Client: The target is a ubiquitin-like domain-containing protein from Percomorphaceae: MGKIYQVVVHGLRGEKMMIDLCNTDEQFKSMTVLQLKEKIAERLPETAGEEALRLIFTDKMLDGNSELLTGFGIQHLSVIQMVMKVPGGLTA

The starting binder is a nanobody, numbered sequentially: QWQLVESGGGLVQAGGSLRLSCTASGFPVSISGTGWYRQTAGNEREWVAFILRSGRLLYADSVKGRFTISRDNAKNTVYLQMNSLKPEDTAVYYCAAIILLEDPIRRYWGQGTPVTVSS

Computed backbone of the complex, before any changes:
Amino acid sequence: MGKIYQVVVHGLRGEKMMIDLCNTDEQFKSMTVLQLKEKIAERLPETAGEEALRLIFTDKMLDGNSELLTGFGIQHLSVIQMVMKVPGGLTA
Amino acid sequence: QWQLVESGGGLVQAGGSLRLSCTASGFPVSISGTGWYRQTAGNEREWVAFILRSGRLLYADSVKGRFTISRDNAKNTVYLQMNSLKPEDTAVYYCAAIILLEDPIRRYWGQGTPVTVSS
């Protein structure tokens, strides 16, 4: 029997969301940033009104949808922060 | 330019039905989670229903069993079928798209379509 892998996502308003990812080591080792985003997206309609947001683990932005979560050092119960992308200026 | 255009709002008697449409331009709806929020005066927007990129359907508890969301990729359109409408469903309905394939994750909004349910 595999074990459940979860992360905790801290939302923009300080809410803490437990996100279930998968239930085997094999599934976890192959899990990508996009797949994480898809799991989080099940909660996004209820939690967000922001136009742009990023996911951060420790000091790393979780950019690159095909990158593996393990490549960022993400483990069971890792904490992921949501931050608003500040519209810091107009882009051309 | 990415754009969402809602249509199908109007006045309907309680117990009636409406179908809202949201047509996207500038991106395919198949790459987004697309769905609906609604807003009454003086309140924040509340989510109603979403169809995720994966095809998974999400409904707020207040609309489960009455509203159905669907997606037509060929028409680049998402629909909200609203049945058994109640006066409390009166709101401006906004289409929204959540695009996960970008960094950062982006949410885009339509202009809104008003729905009034008379008692």

Consultant: Every structure and binding outcome here comes from prediction rather than measurement.

Client: The first candidate makes L52Y, L58R and P104G in the binder. Leu52 touches target Ala41 and Glu42, Leu58 touches target Glu42 and Pro45, and Pro104 lies against target Ala52 to Arg54 and Lys85. Do these substitutions render the binder less effective?

Consultant: No, it is predicted to be more effective, and becomes the working design. In CDR2, Tyr52 and Arg58 hydrogen-bond to the target's Glu42 backbone, and Arg58 pairs with target Glu46. Gly104 in CDR3 makes little contact. Positive charge plausibly suits that acidic helix, though this candidate alone cannot assign credit.

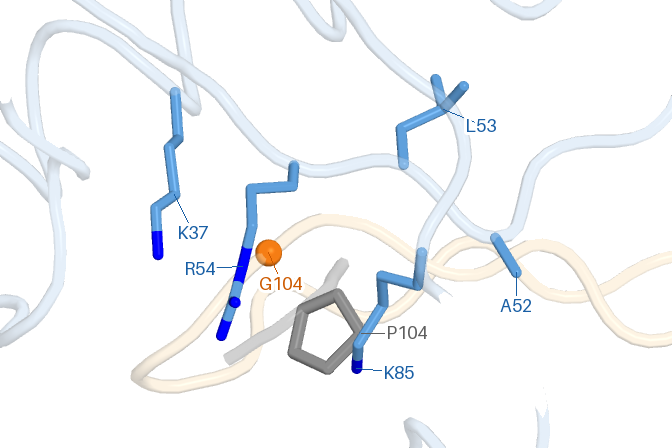
P104G beside target Ala52 to Arg54, with the old side chain gray, the new orange and target residues blue. The close-ups each come from a single predicted structure, whose polar contacts are dashed; the discussion ignores those that don't recur across predictions.

Client: Binder Tyr52 contacts target Glu42 and Pro45. Does binding survive Y52T intact?

Consultant: Yes, predicted binding is about the same. Threonine keeps only the packing against Glu42, so the ring and its hydrogen bond seem dispensable. The working design retains Tyr52.

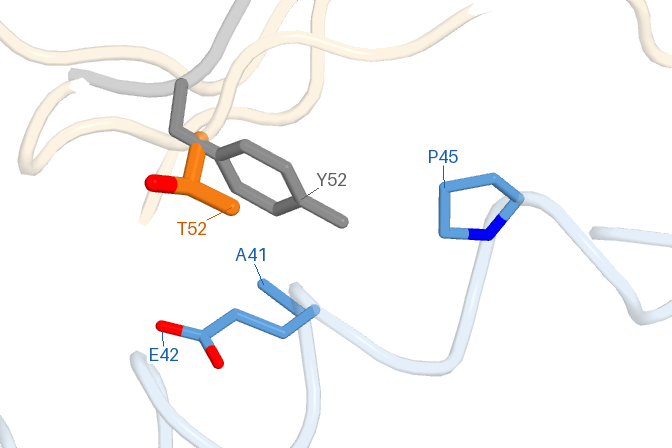
Y52T beside target Ala41, Glu42 and Pro45.

Client: In CDR3, Asp103 pairs with target Lys85, Arg107 hydrogen-bonds to target Leu44, Thr47 and Glu51, and Tyr108 has no lasting contact. Any binding penalty from D103W, R107I and Y108A?

Consultant: Yes, a large predicted penalty. The binder shifts, Trp103 trades the salt bridge for packing, and Ile107 keeps only the backbone bond to target Glu51. Lost polar contacts are a likely cause.

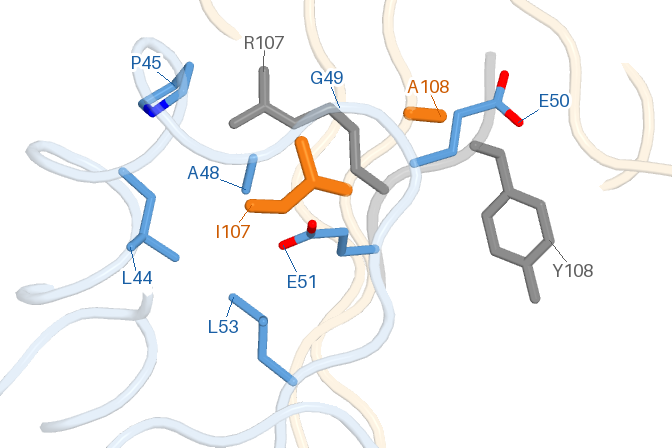
R107I and Y108A near target Leu44 and Ala48 to Glu51.

Client: Binder Arg56 pairs with target Glu42, Leu100 rests on target Leu34, Lys37 and Glu38, and Tyr108 has no steady partner. Do R56K, L100I and Y108H make the binder less effective?

Consultant: No, more effective in the prediction, so all three carry forward. Lys56 only grazes target Glu42, Ile100 loses target Leu34, and His108 stays unengaged. The backbone of binder Leu101 gains a bond to target Asn65, but the contacts hardly explain the gain.

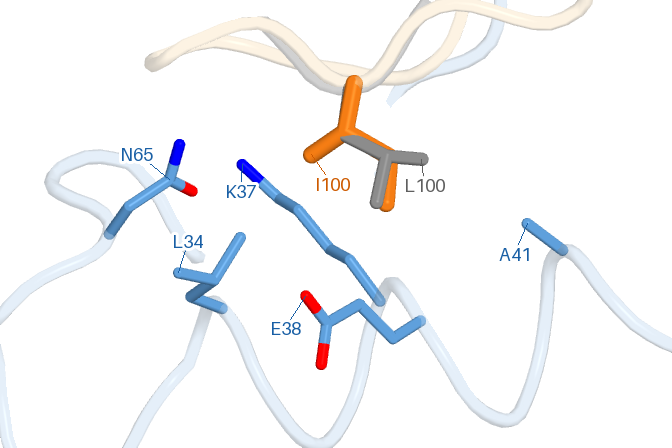
L100I beside target Leu34, Lys37 and Glu38.

Client: Binder Arg107 bonds to target Leu44, Thr47 and Glu51 and lies along target Ala48 and Gly49. Does binding survive R107Y intact?

Consultant: No, it is predicted to weaken. Tyrosine keeps those hydrogen bonds but leans on target Leu44 and Glu50 instead. Arginine's charge and flexibility may better suit this acidic loop.

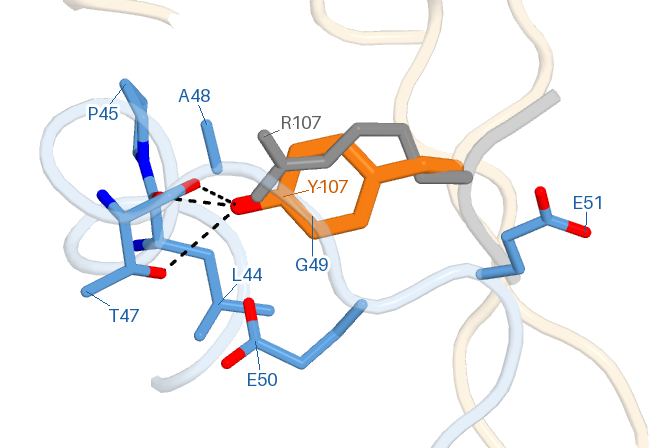
R107Y beside target Leu44 and Thr47 to Glu51.

Client: Binder Gly104 just brushes target Lys37, Leu53 and Arg54. Any penalty from G104P?

Consultant: Yes, a large computed one. Proline presses against the target's Ala52 to Arg54 strand, while binder Leu101 and Glu102 lose hydrogen bonds to target Lys37, Gly64 and Asn65. Glycine probably permits a loop shape worth more than proline's packing.

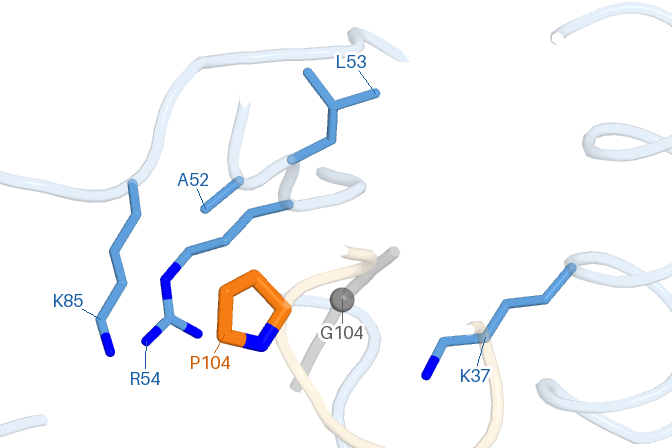
G104P beside target Lys37 and Ala52 to Arg54.

Client: Binder Tyr52 contacts target Glu42 and Pro45, Asp103 pairs with target Arg54 and Lys85, and Arg107 holds the target's Thr47 loop. Do Y52N, D103K and R107S render the binder less effective?

Consultant: Yes, far less effective, by prediction. Asn52 scarcely reaches the target, Lys103 loses the salt bridges, and Ser107 bonds only to the target's Glu50 backbone. Since position 52 tolerates threonine, I suspect the other two substitutions more.

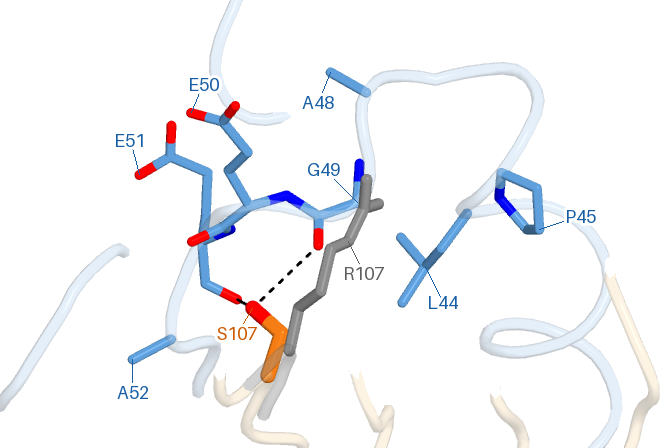
R107S beside target Leu44 and Ala48 to Ala52.

Client: Binder Glu102 bonds to target Lys37, Gly64 and Asn65, with Tyr52 and Asp103 placed as before. Does binding survive Y52S, E102G and D103F intact?

Consultant: No, modelled binding weakens. Ser52 retains only target Glu42, Gly102 only target Lys37, and Phe103 replaces salt bridges with packing. The added nonpolar contact apparently cannot repay the polar losses.

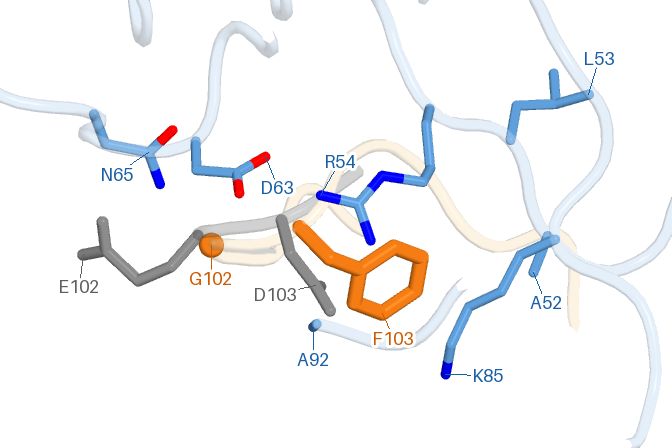
D103F and E102G near target Arg54, Asn65 and Lys85.

Client: Binder Ile105 touches target Lys37 and Leu44 and pairs backbones with target Leu53. Any penalty from I105P together with E102K and D103I, at the polar positions just described?

Consultant: Yes, a large predicted penalty. No reliable placement emerges, so new contacts are unknown. Proline lacks the amide hydrogen used in backbone pairing, and the loop loses two acidic groups; either could contribute.

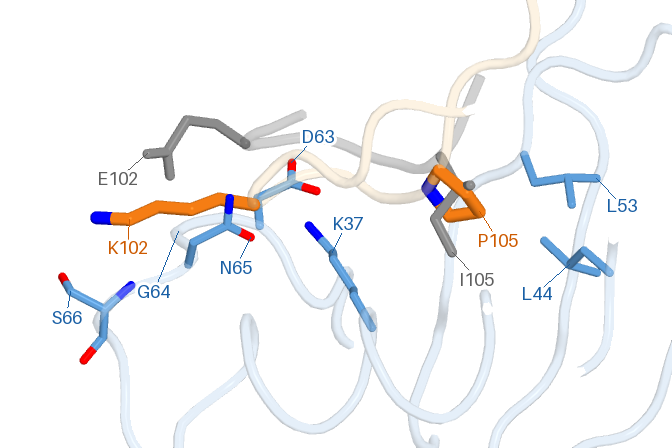
I105P and E102K laid onto the earlier design's pose, near target Lys37, Leu53 and Asn65.

Client: Binder Ile98 sits against target Leu44 and Pro45, Glu102 holds target Gly64 and Asn65, and Gly104 skims the target's strand. Do I98T, E102S and G104D make the binder less effective?

Consultant: Yes, it is expected to be far less effective. Thr98 meets target Ala41 instead, Ser102 loses target Asn65, and Asp104 touches target Ala52. Framework Tyr37 also releases target Pro45. Reduced hydrophobic cover and loop freedom may both matter.

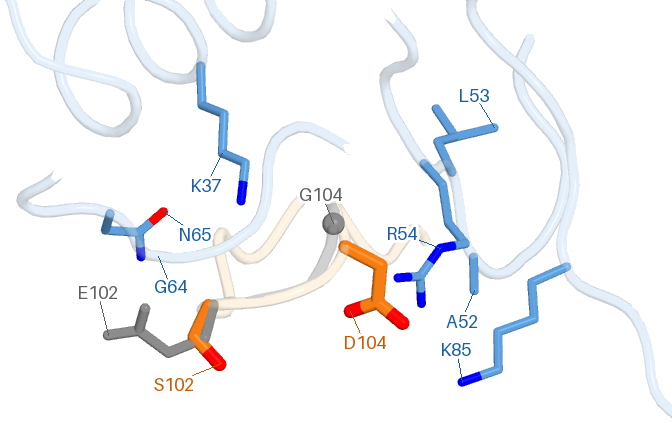
E102S and G104D near target Lys37, Ala52 and Asn65.

Client: Val29 in CDR1 has no stable target contact. Does binding survive V29S intact?

Consultant: Yes, and it is predicted to improve, giving a new working design. Ser29 has no steady contact either, but binder Arg58, Ile98 and Ile100 gain contacts with target Glu42, Ala41 and Leu34, respectively. The effect is presumably indirect.

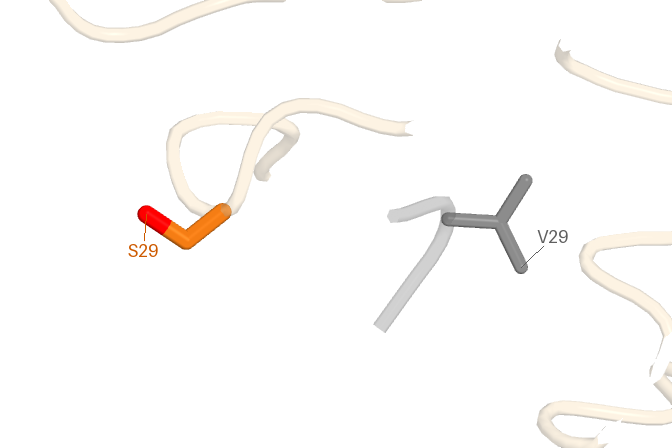
V29S, with the old binder laid onto the new pose and no target residue near enough to draw.

Client: Binder Ile100 rests on target Leu34, Lys37 and Glu38. Any penalty from I100A?

Consultant: None predicted, and no bonus either, so Ile100 stays. Alanine still touches target Lys37 and adds a backbone bond to target Asn65, suggesting bulk is optional here.

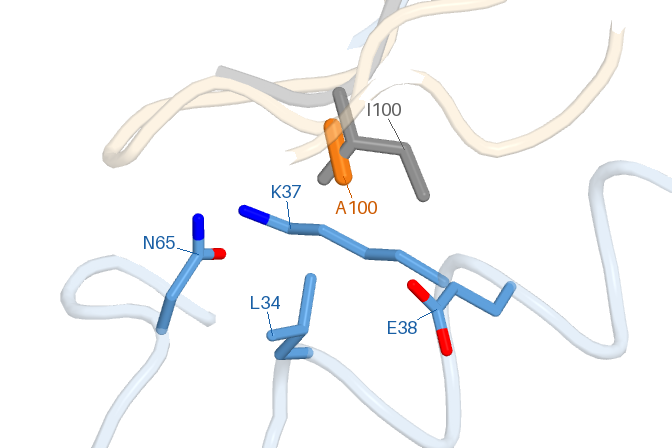
I100A beside target Leu34, Lys37, Glu38 and Asn65.

Client: Binder Leu101 bonds through its backbone to target Lys37 and Asn65. Does L101E render the binder less effective?

Consultant: No, about equally effective as modelled, and Leu101 stays. Glutamate preserves those bonds and adds a salt bridge to target Lys85, whose benefit may be offset by the cost of shedding water.

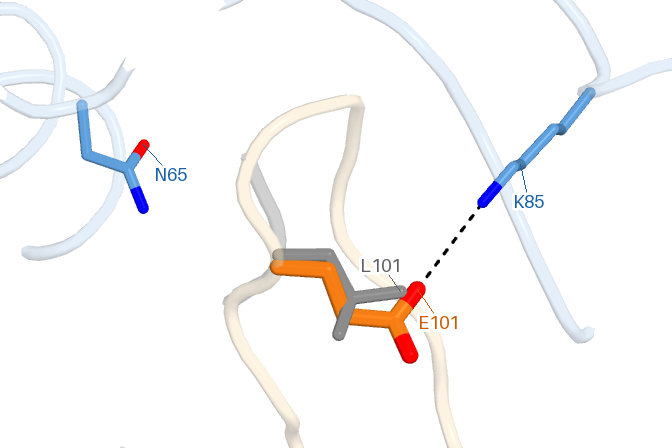
L101E beside target Asn65 and Lys85.

Client: Arg53 in CDR2 pairs with target Glu38. Does binding survive R53Q intact?

Consultant: Yes, essentially intact in the prediction. Glutamine loses that contact, so the salt bridge appears to contribute little. The working design keeps Arg53.

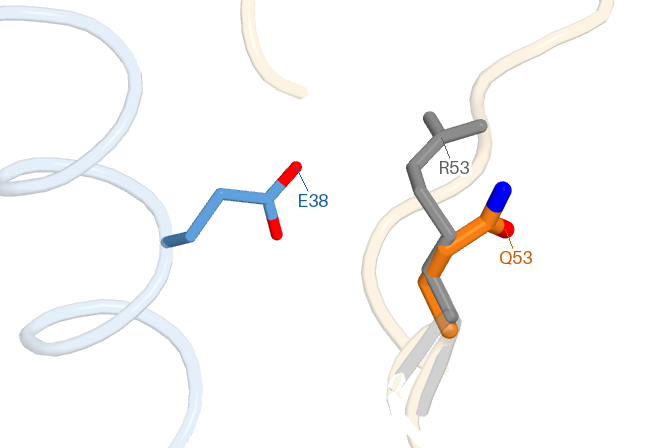
R53Q beside target Glu38.

Client: Arg106 in CDR3 touches target Ala52. Any penalty from R106Y?

Consultant: Neither penalty nor bonus is predicted, so Arg106 remains. Tyrosine keeps that contact and adds packing and a hydrogen bond with target Lys85, apparently for little net return.

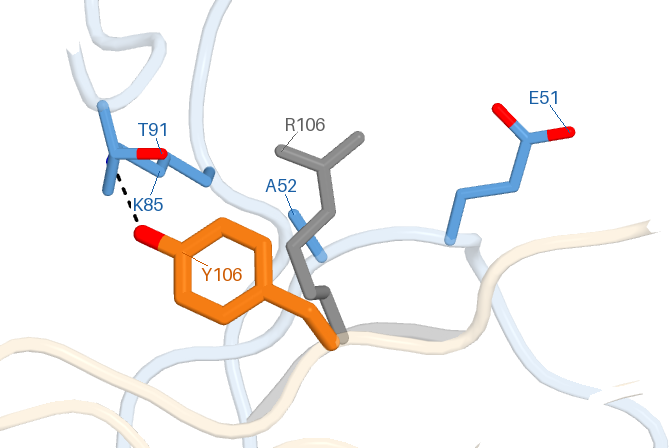
R106Y beside target Ala52 and Lys85.

Client: Binder Arg53, Arg58 and Asp103 pair with target Glu38, Glu46 and Lys85, respectively. Do R53Y, R58N and D103F make the binder less effective?

Consultant: Yes, predicted binding is far weaker. Those salt bridges all vanish, and Phe103 settles against target Asp63. Because R53Q is tolerated, positions 58 and 103 are the likelier causes, though neither is isolated.

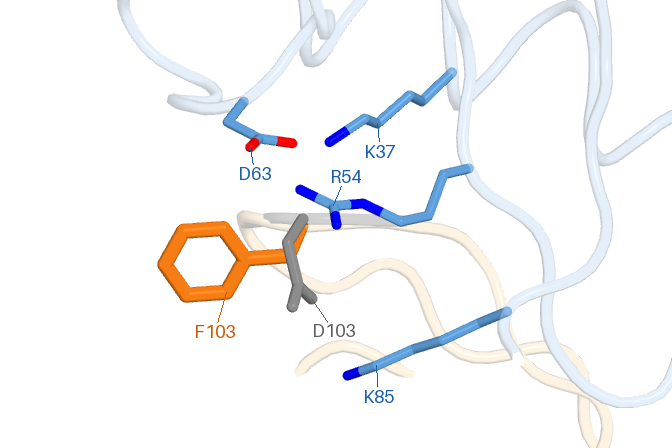
D103F beside target Arg54, Asp63 and Lys85.

Client: Ser32 in CDR1 grazes target Glu38 and Ala41, Glu102 holds the target's Asn65 loop, and Arg107 bonds to target Thr47 and Glu51. Does binding survive S32D, E102R and R107A intact?

Consultant: No, it weakens greatly in the prediction. Asp32 has no steady partner, Arg102 loses target Asn65, and Ala107 bonds to target Gly49 instead. Binder Trp47 and Phe50 also leave target Pro45, suggesting the disruption spreads across the interface.

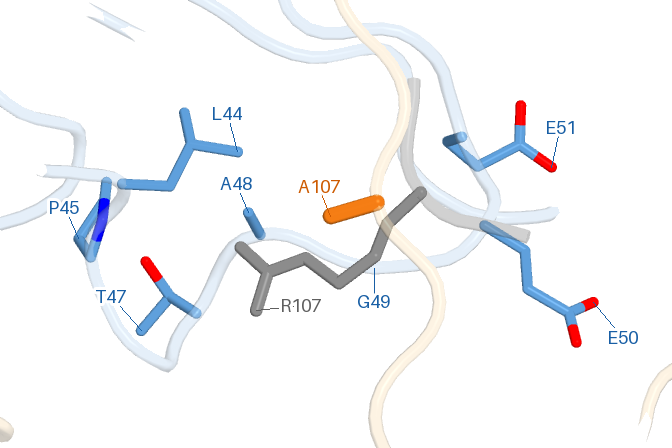
R107A beside target Leu44 and Thr47 to Glu51.

Client: Which design comes out best?

Consultant: The one carrying V29S, L52Y, R56K, L58R, L100I, P104G and Y108H: QWQLVESGGGLVQAGGSLRLSCTASGFPSSISGTGWYRQTAGNEREWVAFIYRSGKLRYADSVKGRFTISRDNAKNTVYLQMNSLKPEDTAVYYCAAIIILEDGIRRHWGQGTPVTVSS

Its predicted binding is far better than the start's, with moderate confidence in the interface.

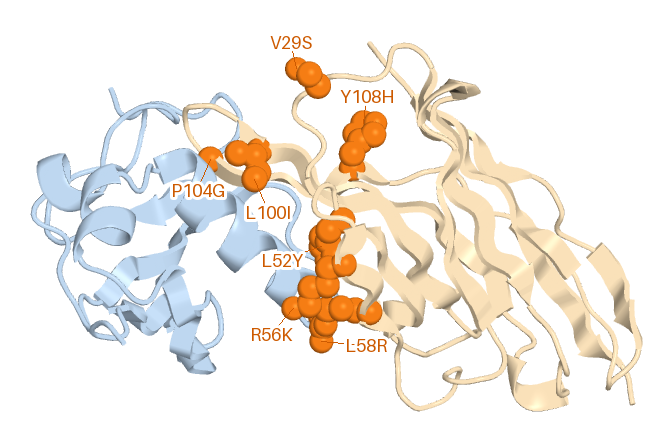
The final complex, with the target pale blue, the binder pale orange and side chains differing from the start as orange spheres.

Client: What does this target want from a binder?

Consultant: The predictions favor a CDR3 that makes backbone bonds to target Lys37, Glu51, Leu53 and Gly64. Single substitutions support glycine over proline at binder position 104, arginine over tyrosine at 107, and serine over valine at 29, outside the interface. Acidic side chains at 102 and 103, and Arg58 facing target Glu46, look favorable too, though only from combined substitutions.

Binder Tyr37, Trp47, Phe50 and Ile98 give target Pro45 aromatic and hydrophobic cover, but none is tested alone. Binder positions 52, 53, 100, 101 and 106 each tolerate the single substitution tried. The predictions argue against proline at 104 and possibly 105, and against stripping or reversing the charges at 102, 103 and 107.